Mutating a nanobody against a PqqD family protein

A largely helical surface that mixes greasy side chains with charged ones poses a chemical problem: a binder must cover the nonpolar parts without stranding charges away from water. Here that surface belongs to a PqqD family protein from Alphaproteobacteria, and the binder is a nanobody. All structures and binding verdicts are computed, not measured.

Target: MALSRISEVVRRPHPLEAAVGDTQVLLDAEQGLYFGLNAVAAGIWRRLEQPLRVDDLCRMLGAEYAAAPARIEEDVLAFLTRLEAQNLIEIRA

Starting binder: QVQLVESGGGLVQAEGSLRLSCLVSGDTGFAPYEGWYRQAPGKQREFVARISLLGIIDYADSVRGRFTISKDNSKKTLYLQMGSLQPEDTAVYYCRLDDYGDYWGQGTQVTVSS

In silico complex, binder last:
């Protein structure tokens, strides 16, 4: 299922989590793979504890950072696509 | 105001390596979009590598696998590790803060001899 502005996403429960300062590391214990999140990405990961629409995530980031809305959307979609490819989030219809 | 200072350029033989540094100063709110561009004589400036707000790294196809972008937030420094350099990589290399106005460094010359 392709991600879009109106997609709703939520994190999957299986990764173990470790905070490293204001960053975060996710561990897929079955594969032994690490996935590092910078401070901004860690904040998004925490918000994905609840299902959220992509456009709502973009709006939240736009309120916090002085970046063009179109650029924020591009980065959010790319980030979520990476998480989905690693089976770290679920896309809901 | 924001200032970008590149360093680390120079003359190197083909197959050699260089590491470029870009010191970022001023109140950027820590620029979330940082990148490297280059311009060879008589050519348009082209994208080399960037780190997005969410930490997504992207490379131009011509440098993928040979160059590595990274940053050290404590030192406010953006790096470009360049390996397996070829004469075609000869250019002035610029660091840039994307989407925070048009902030560019002065550039650092990289020359790769055959």
């Amino acid at each position: 299922m392709a991600l879009s502005r109106i997609s709703e996403v939520v994190r999957r429960p299986h990764p173990l989590e470790a905070a490293v300062g204001d960053t975060q590391v996710l561990l897929d214990a079955e594969q032994g793979l690490y996935f590092g999140l910078n401070a901004v990405a860690a904040g998004i990961w925490r918000r994905l504890e609840q299902p959220l629409r992509v456009d709502d995530l973009c709006r939240m980031l736009g309120a916090e950072y002085a970046a063009a809305p179109a650029r924020i959307e591009e980065d959010v979609l790319a980030f979520l696509t990476r998480l989905e490819a690693q089976n770290l989030i679920e896309i809901r219809a | 105001q924001v200032q970008l200072v590149e360093s680390g350029g120079g003359l190197v033989q083909a197959e050699g390596s260089l590491r470029l540094s870009c010191l970022v100063s001023g109140d950027t709110g820590f620029a979330p979009y940082e990148g490297w561009y280059r311009q060879a004589p008589g050519k348009q400036r082209e994208f080399v590598a960037r780190i997005s707000l969410l930490g997504i790294i992207d490379y131009a196809d011509s440098v993928r696998g040979r160059f590595t972008i990274s940053k050290d937030n404590s030192k406010k420094t953006l790096y470009l590790q360049m390996g397996s350099l070829q004469p075609e990589d000869t250019a002035v290399y610029y660091c840039r803060l994307d989407d925070y106005g048009d902030y560019w460094g002065q550039g650092t010359q990289v020359t790769v001899s055959s």

Numbering runs sequentially along each chain, without an antibody scheme. Every mutation is in the binder and is made on the baseline, the best design so far.

1. Problem: Does Y33->E strengthen or weaken the predicted complex? Solution: It weakens it. In CDR1, Y33 rests against target A67 and R71, whereas the variant cannot be placed reliably. Glutamate might pair with arginine, but apparently does not make up for the lost ring.

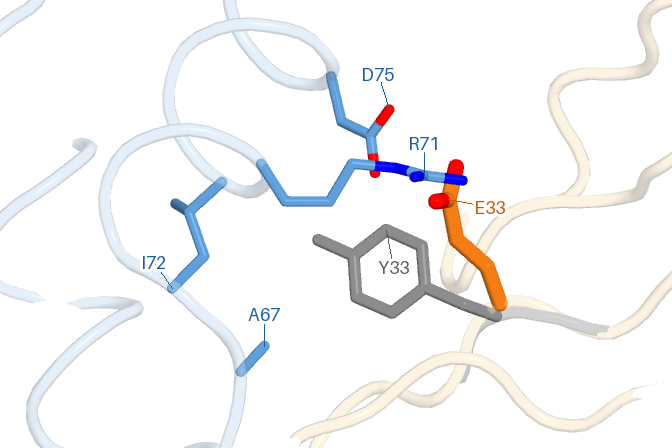
Y33->E overlaid on the earlier pose near target A67, R71, I72 and D75, with the old side chain gray, the new one orange and target residues blue. Here and below, any dashes link polar atoms that lie close in one sampled model; the text follows the consensus of the predictions, so the two can differ.

2. Problem: Can the L53->S variant out-bind the baseline in the model? Solution: No, it falls short. L53, in CDR2, touches target V40 and Y65, and its backbone hydrogen-bonds to target N38. The variant's pose is uncertain, but serine is probably too small and polar to cover this greasy patch.

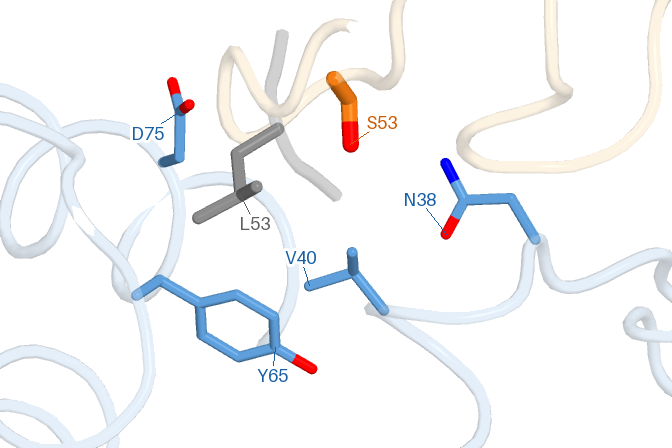
L53->S with target N38, V40, Y65 and D75.

3. Problem: In which direction do Y33->K and G55->S shift predicted affinity? Solution: Downward. Y33 had met target A67 and R71, while G55 in CDR2 only grazed target N38. No dependable pose emerges. Lysine may repel the arginine, or serine may crowd the loop; this round cannot separate them.

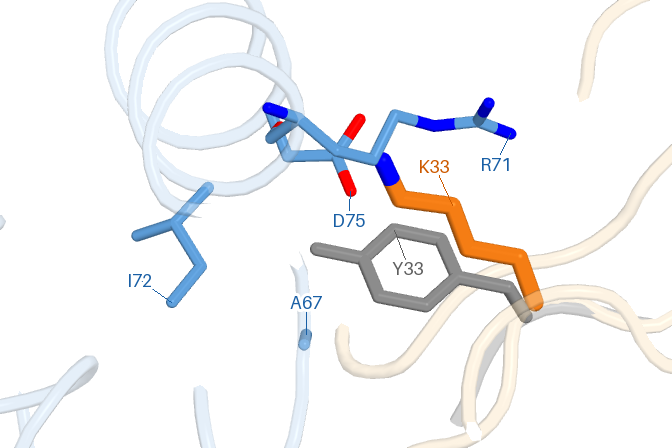
Y33->K overlaid on the earlier pose near target A67, R71, I72 and D75.

4. Problem: Does D99->Y enhance predicted binding? Solution: No, it is essentially unaltered, and the baseline stays. D99, in CDR3, forms a salt bridge with target R71. Tyrosine's placement is unsettled, but losing the charge at no evident cost suggests that this bridge contributes little.

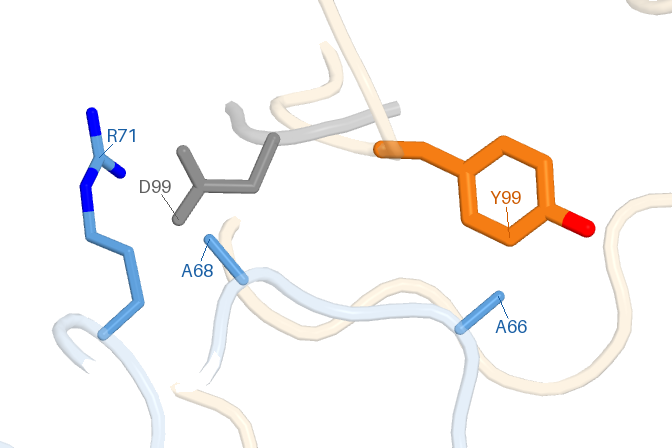
D99->Y with target A66, A68 and R71.

5. Problem: Does G55->A make the binder hold the target better? Solution: No, it is predicted to bind worse. G55 only brushes target N38 and the variant's pose is unclear, so contacts explain little. The loop may need glycine's compactness or backbone freedom.

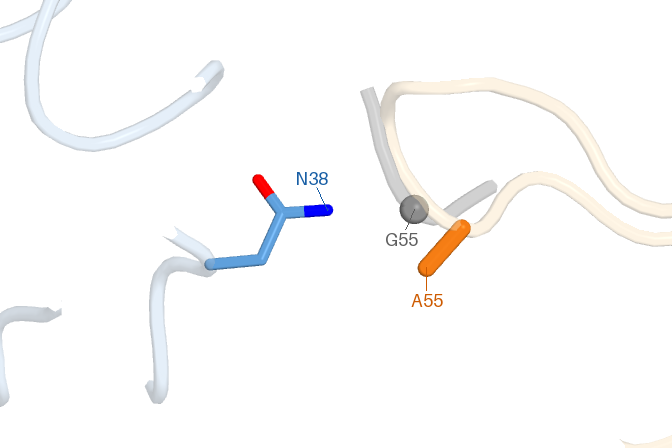
G55->A with target N38.

6. Problem: Does L53->W strengthen or weaken the modelled complex? Solution: It strengthens it, and W53 enters the baseline. Tryptophan keeps leucine's contacts with target N38, V40 and Y65, reaches L61, I72 and D75, and hydrogen-bonds to D75. Its broad ring and NH group seem suited to a greasy pocket with an acidic rim. The pose also shifts, bringing binder F30 against target Y65 and A67, and binder I56 against target A78.

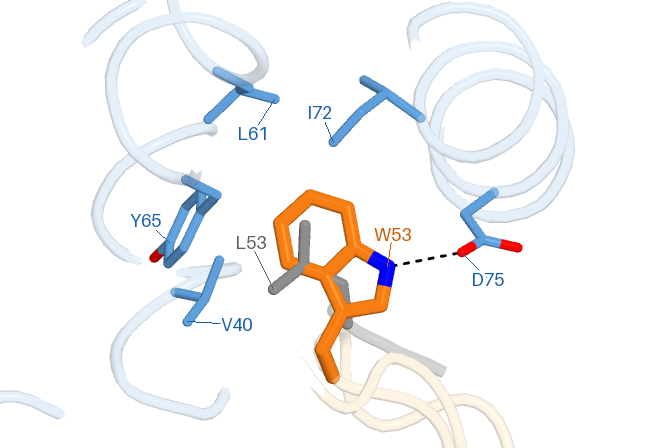
L53->W with target V40, L61, Y65, I72 and D75.

7. Problem: Can a variant with Y33->L, W53->I and I56->Y out-bind the baseline? Solution: No, it is predicted to fall far short. In the baseline, Y33 and W53 both hydrogen-bond to target D75, and I56 in CDR2 lies against target A78, F79 and R82. The variant has no trustworthy pose. Removing both donors and shrinking residue 53 could explain the loss, though no mutation is isolated.

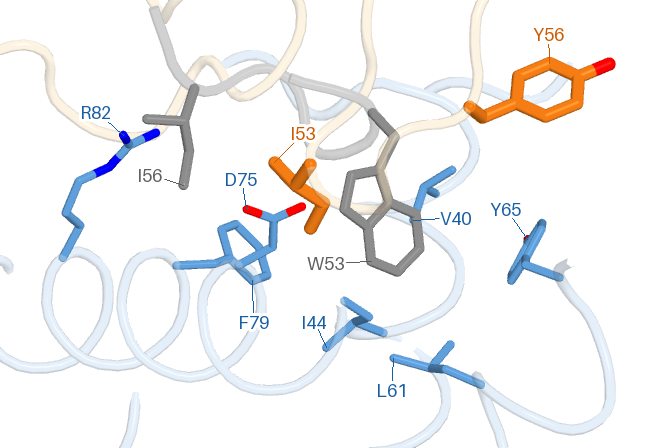
W53->I and I56->Y with target V40, I44, L61, Y65, D75, F79 and R82.

8. Problem: Which way do F30->M and Y100->D move predicted affinity? Solution: Downward. F30, in CDR1, covers target Y65, A67 and I72, while Y100 in CDR3 has no lasting contact. The new arrangement is uncertain. Flexible methionine may cover that surface less well than a ring, but the added charge could also matter.

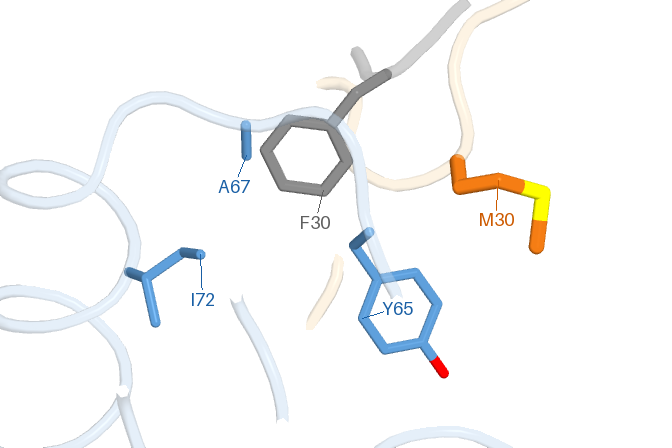
F30->M with target Y65, A67 and I72.

9. Problem: Does P32->Q enhance modelled binding? Solution: Yes, and Q32 is carried forward. Proline in CDR1 simply leans on target R71. Glutamine hydrogen-bonds to that residue's backbone and side chain, and to target D75. An amide both donates and accepts, which plausibly suits these opposite charges. Binder Y33 loses its packing against target D75 but keeps its hydrogen bond.

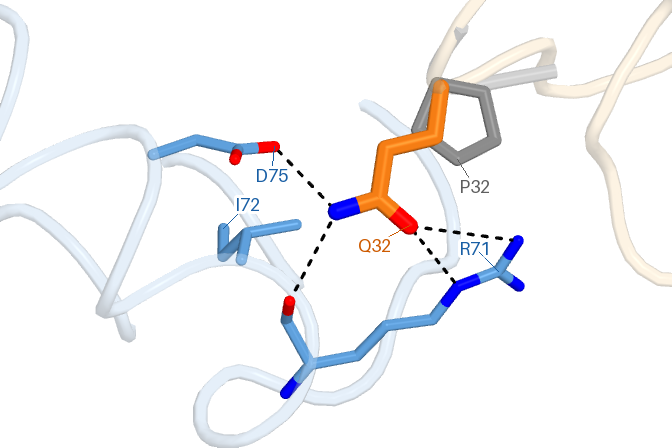
P32->Q with target R71, I72 and D75.

10. Problem: Do Y33->E and I56->N improve the binder's grip? Solution: No, predicted binding is far worse. Y33 had hydrogen-bonded to target D75, and I56 had covered target A78, F79 and R82. With no reliable pose, the likely explanation is an acid facing an acid, a polar group on a greasy patch, or both.

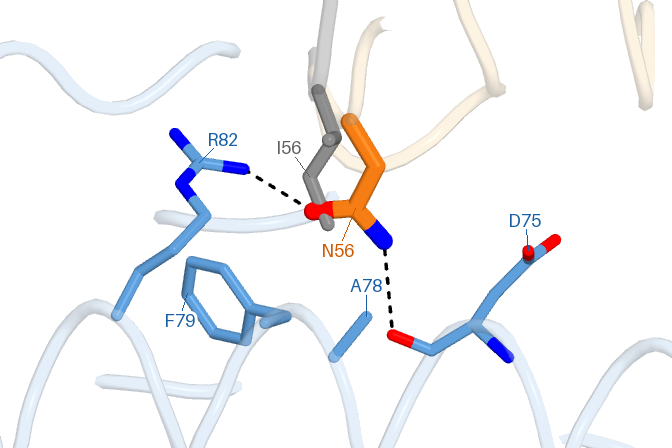
I56->N with target D75, A78, F79 and R82.

11. Problem: Do F30->W and D99->G strengthen or weaken the predicted complex? Solution: They strengthen it, and both are kept. W30 retains phenylalanine's contacts with target Y65, A67 and I72 and adds R71. D99 had only skimmed that arginine, whereas G99 hydrogen-bonds to it through the backbone. Binder L54 gains target I44, I56 loses target A78, and Y100 trades target R71 for a bond to the backbone of target Y65. Either mutation could drive the gain.

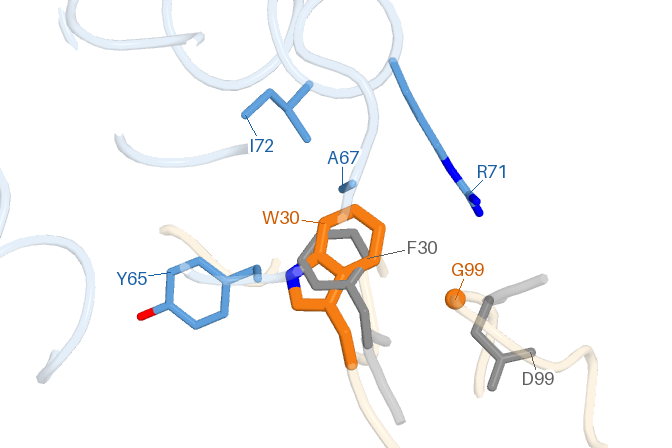
F30->W and D99->G with target Y65, A67, R71 and I72.

12. Problem: Can a variant with L54->Y and I56->E out-bind the baseline in the model? Solution: No, it falls far short. L54, in CDR2, nestles among target V40, I44, D75, V76 and F79, while I56 meets target F79 and R82. The variant's position is unresolved. Tyrosine may overfill leucine's niche, and glutamate may suit the target's phenyl ring poorly despite the nearby arginine.

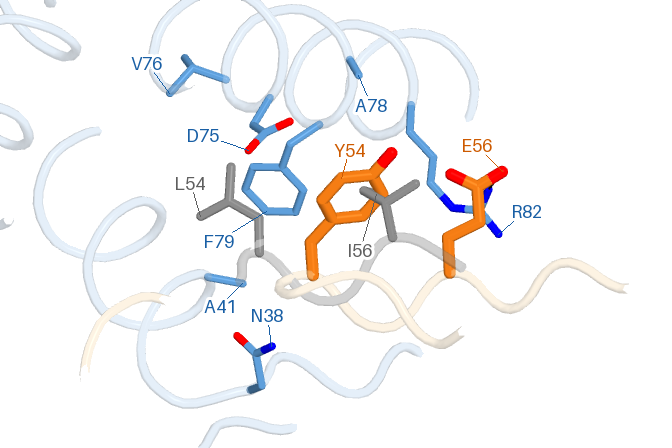
L54->Y and I56->E with target N38, A41, D75, V76, A78, F79 and R82.

13. Problem: In which direction does G55->H shift predicted affinity? Solution: Sharply downward. G55 makes only glancing contact with target N38 and R82, and the variant cannot be placed with confidence. As with alanine, the loop seems to lack room or flexibility for a side chain.

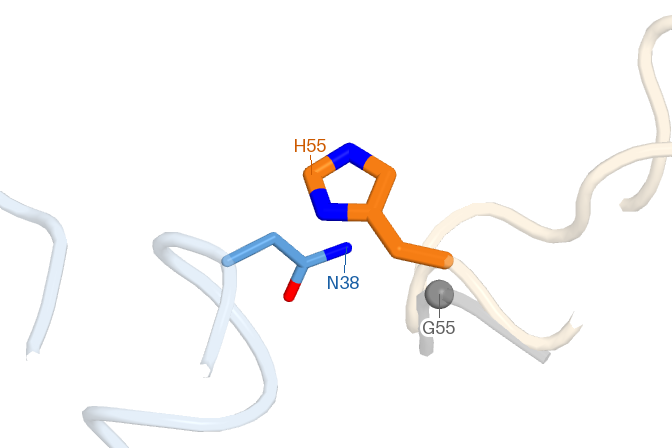
G55->H overlaid on the earlier pose near target N38.

14. Problem: Do W30->F, Q32->P and W53->M enhance predicted binding? Solution: No, they greatly reduce it. No convincing pose remains. Together the mutations shrink the rings covering target Y65 and I72 and remove the side chains' hydrogen bonds to target R71 and D75, probably compounding the damage.

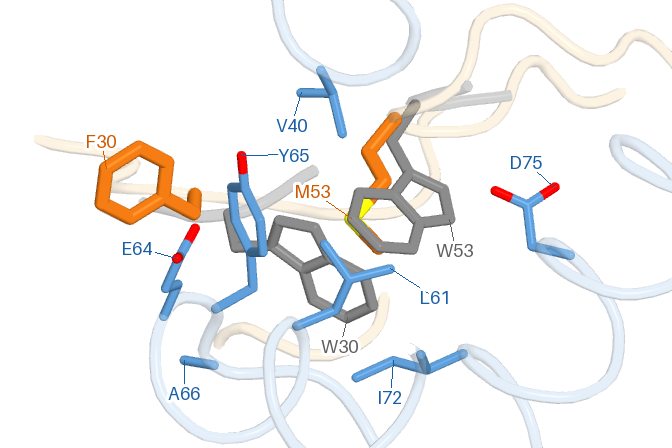
W53->M and W30->F with target V40, L61, E64, Y65, A66, I72 and D75.

15. Problem: Do R50->K, I56->M and Y100->S make the binder hold the target better? Solution: Yes, predicted binding goes up, and all three join the baseline. M56 keeps isoleucine's contacts with target F79 and R82 and regains A78, perhaps through its longer reach. Residue 50, in CDR2, makes no persistent contact either way. S100 gives up tyrosine's contacts with target Y65 and A66, while binder Y33 settles against target D75 again. The credit cannot be divided.

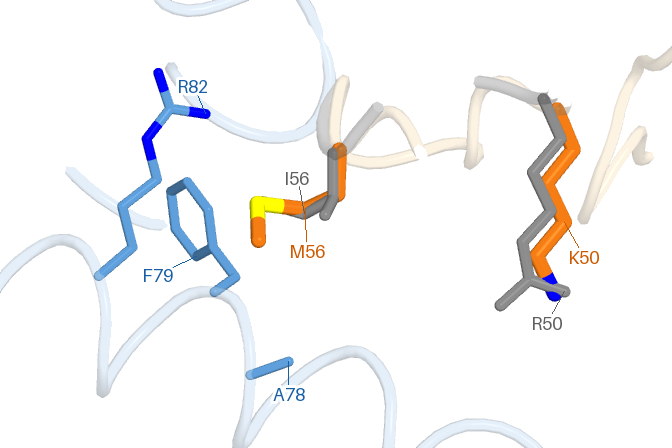
I56->M and R50->K with target A78, F79 and R82.

16. Problem: Does W53->M strengthen or weaken the modelled complex? Solution: It weakens it. Methionine keeps target N38, V40 and Y65 but loses L61, I72 and the hydrogen bond to D75. Binder W30 swaps target A67 and R71 for V40 and D75, and binder Q32 loses its bond to target D75. The smaller side chain apparently leaves a gap that rearrangement cannot fully repair.

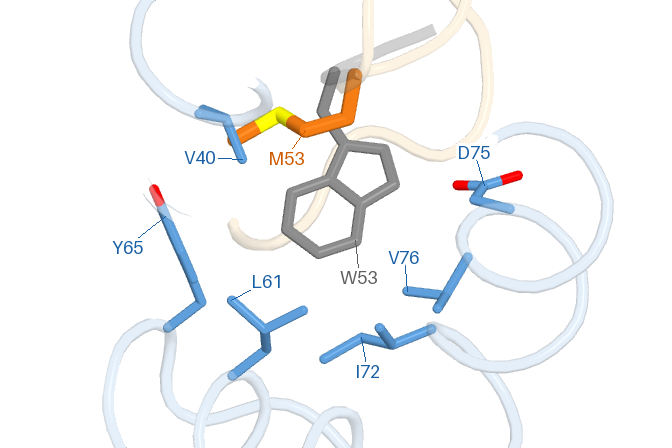
W53->M with target V40, L61, Y65, I72, D75 and V76.

The best design comes from round 15. It has a confidently modelled interface and is predicted to bind far better than the starting nanobody.

Final binder: QVQLVESGGGLVQAEGSLRLSCLVSGDTGWAQYEGWYRQAPGKQREFVAKISWLGMIDYADSVRGRFTISKDNSKKTLYLQMGSLQPEDTAVYYCRLDGSGDYWGQGTQVTVSS

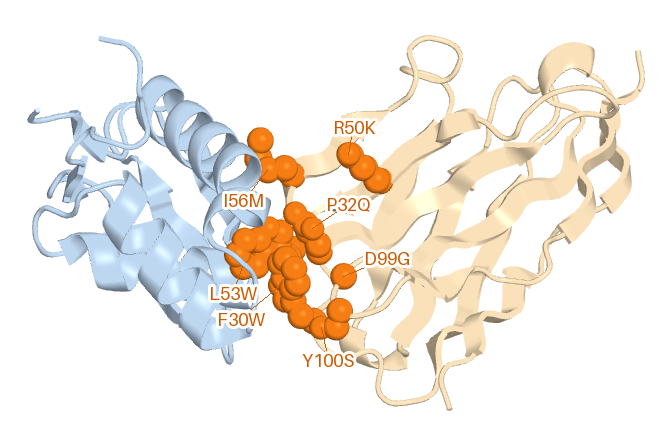
The final complex, with the target pale blue, the binder pale orange and side chains that differ from the start shown as orange spheres.

The predictions favor a nonpolar core edged with hydrogen bonds. Tryptophan at binder position 53 fills the pocket formed by target V40, L61, Y65 and I72 while bonding to D75. Beside it, the best design places a large aromatic at 30 over target Y65 and A67, leucine at 54 against target V76 and F79, and methionine at 56 along target A78, F79 and R82, though these choices are never tested singly. Target R71 and D75 are served by neutral polar partners, binder Q32, Y33 and the backbone of G99, with binder D98 adding a salt bridge to the arginine.

The models argue against shrinking binder residue 53, giving 55 a side chain or putting an acid at 33. Less certainly, they also disfavor polar groups at 56 and extra bulk at 54.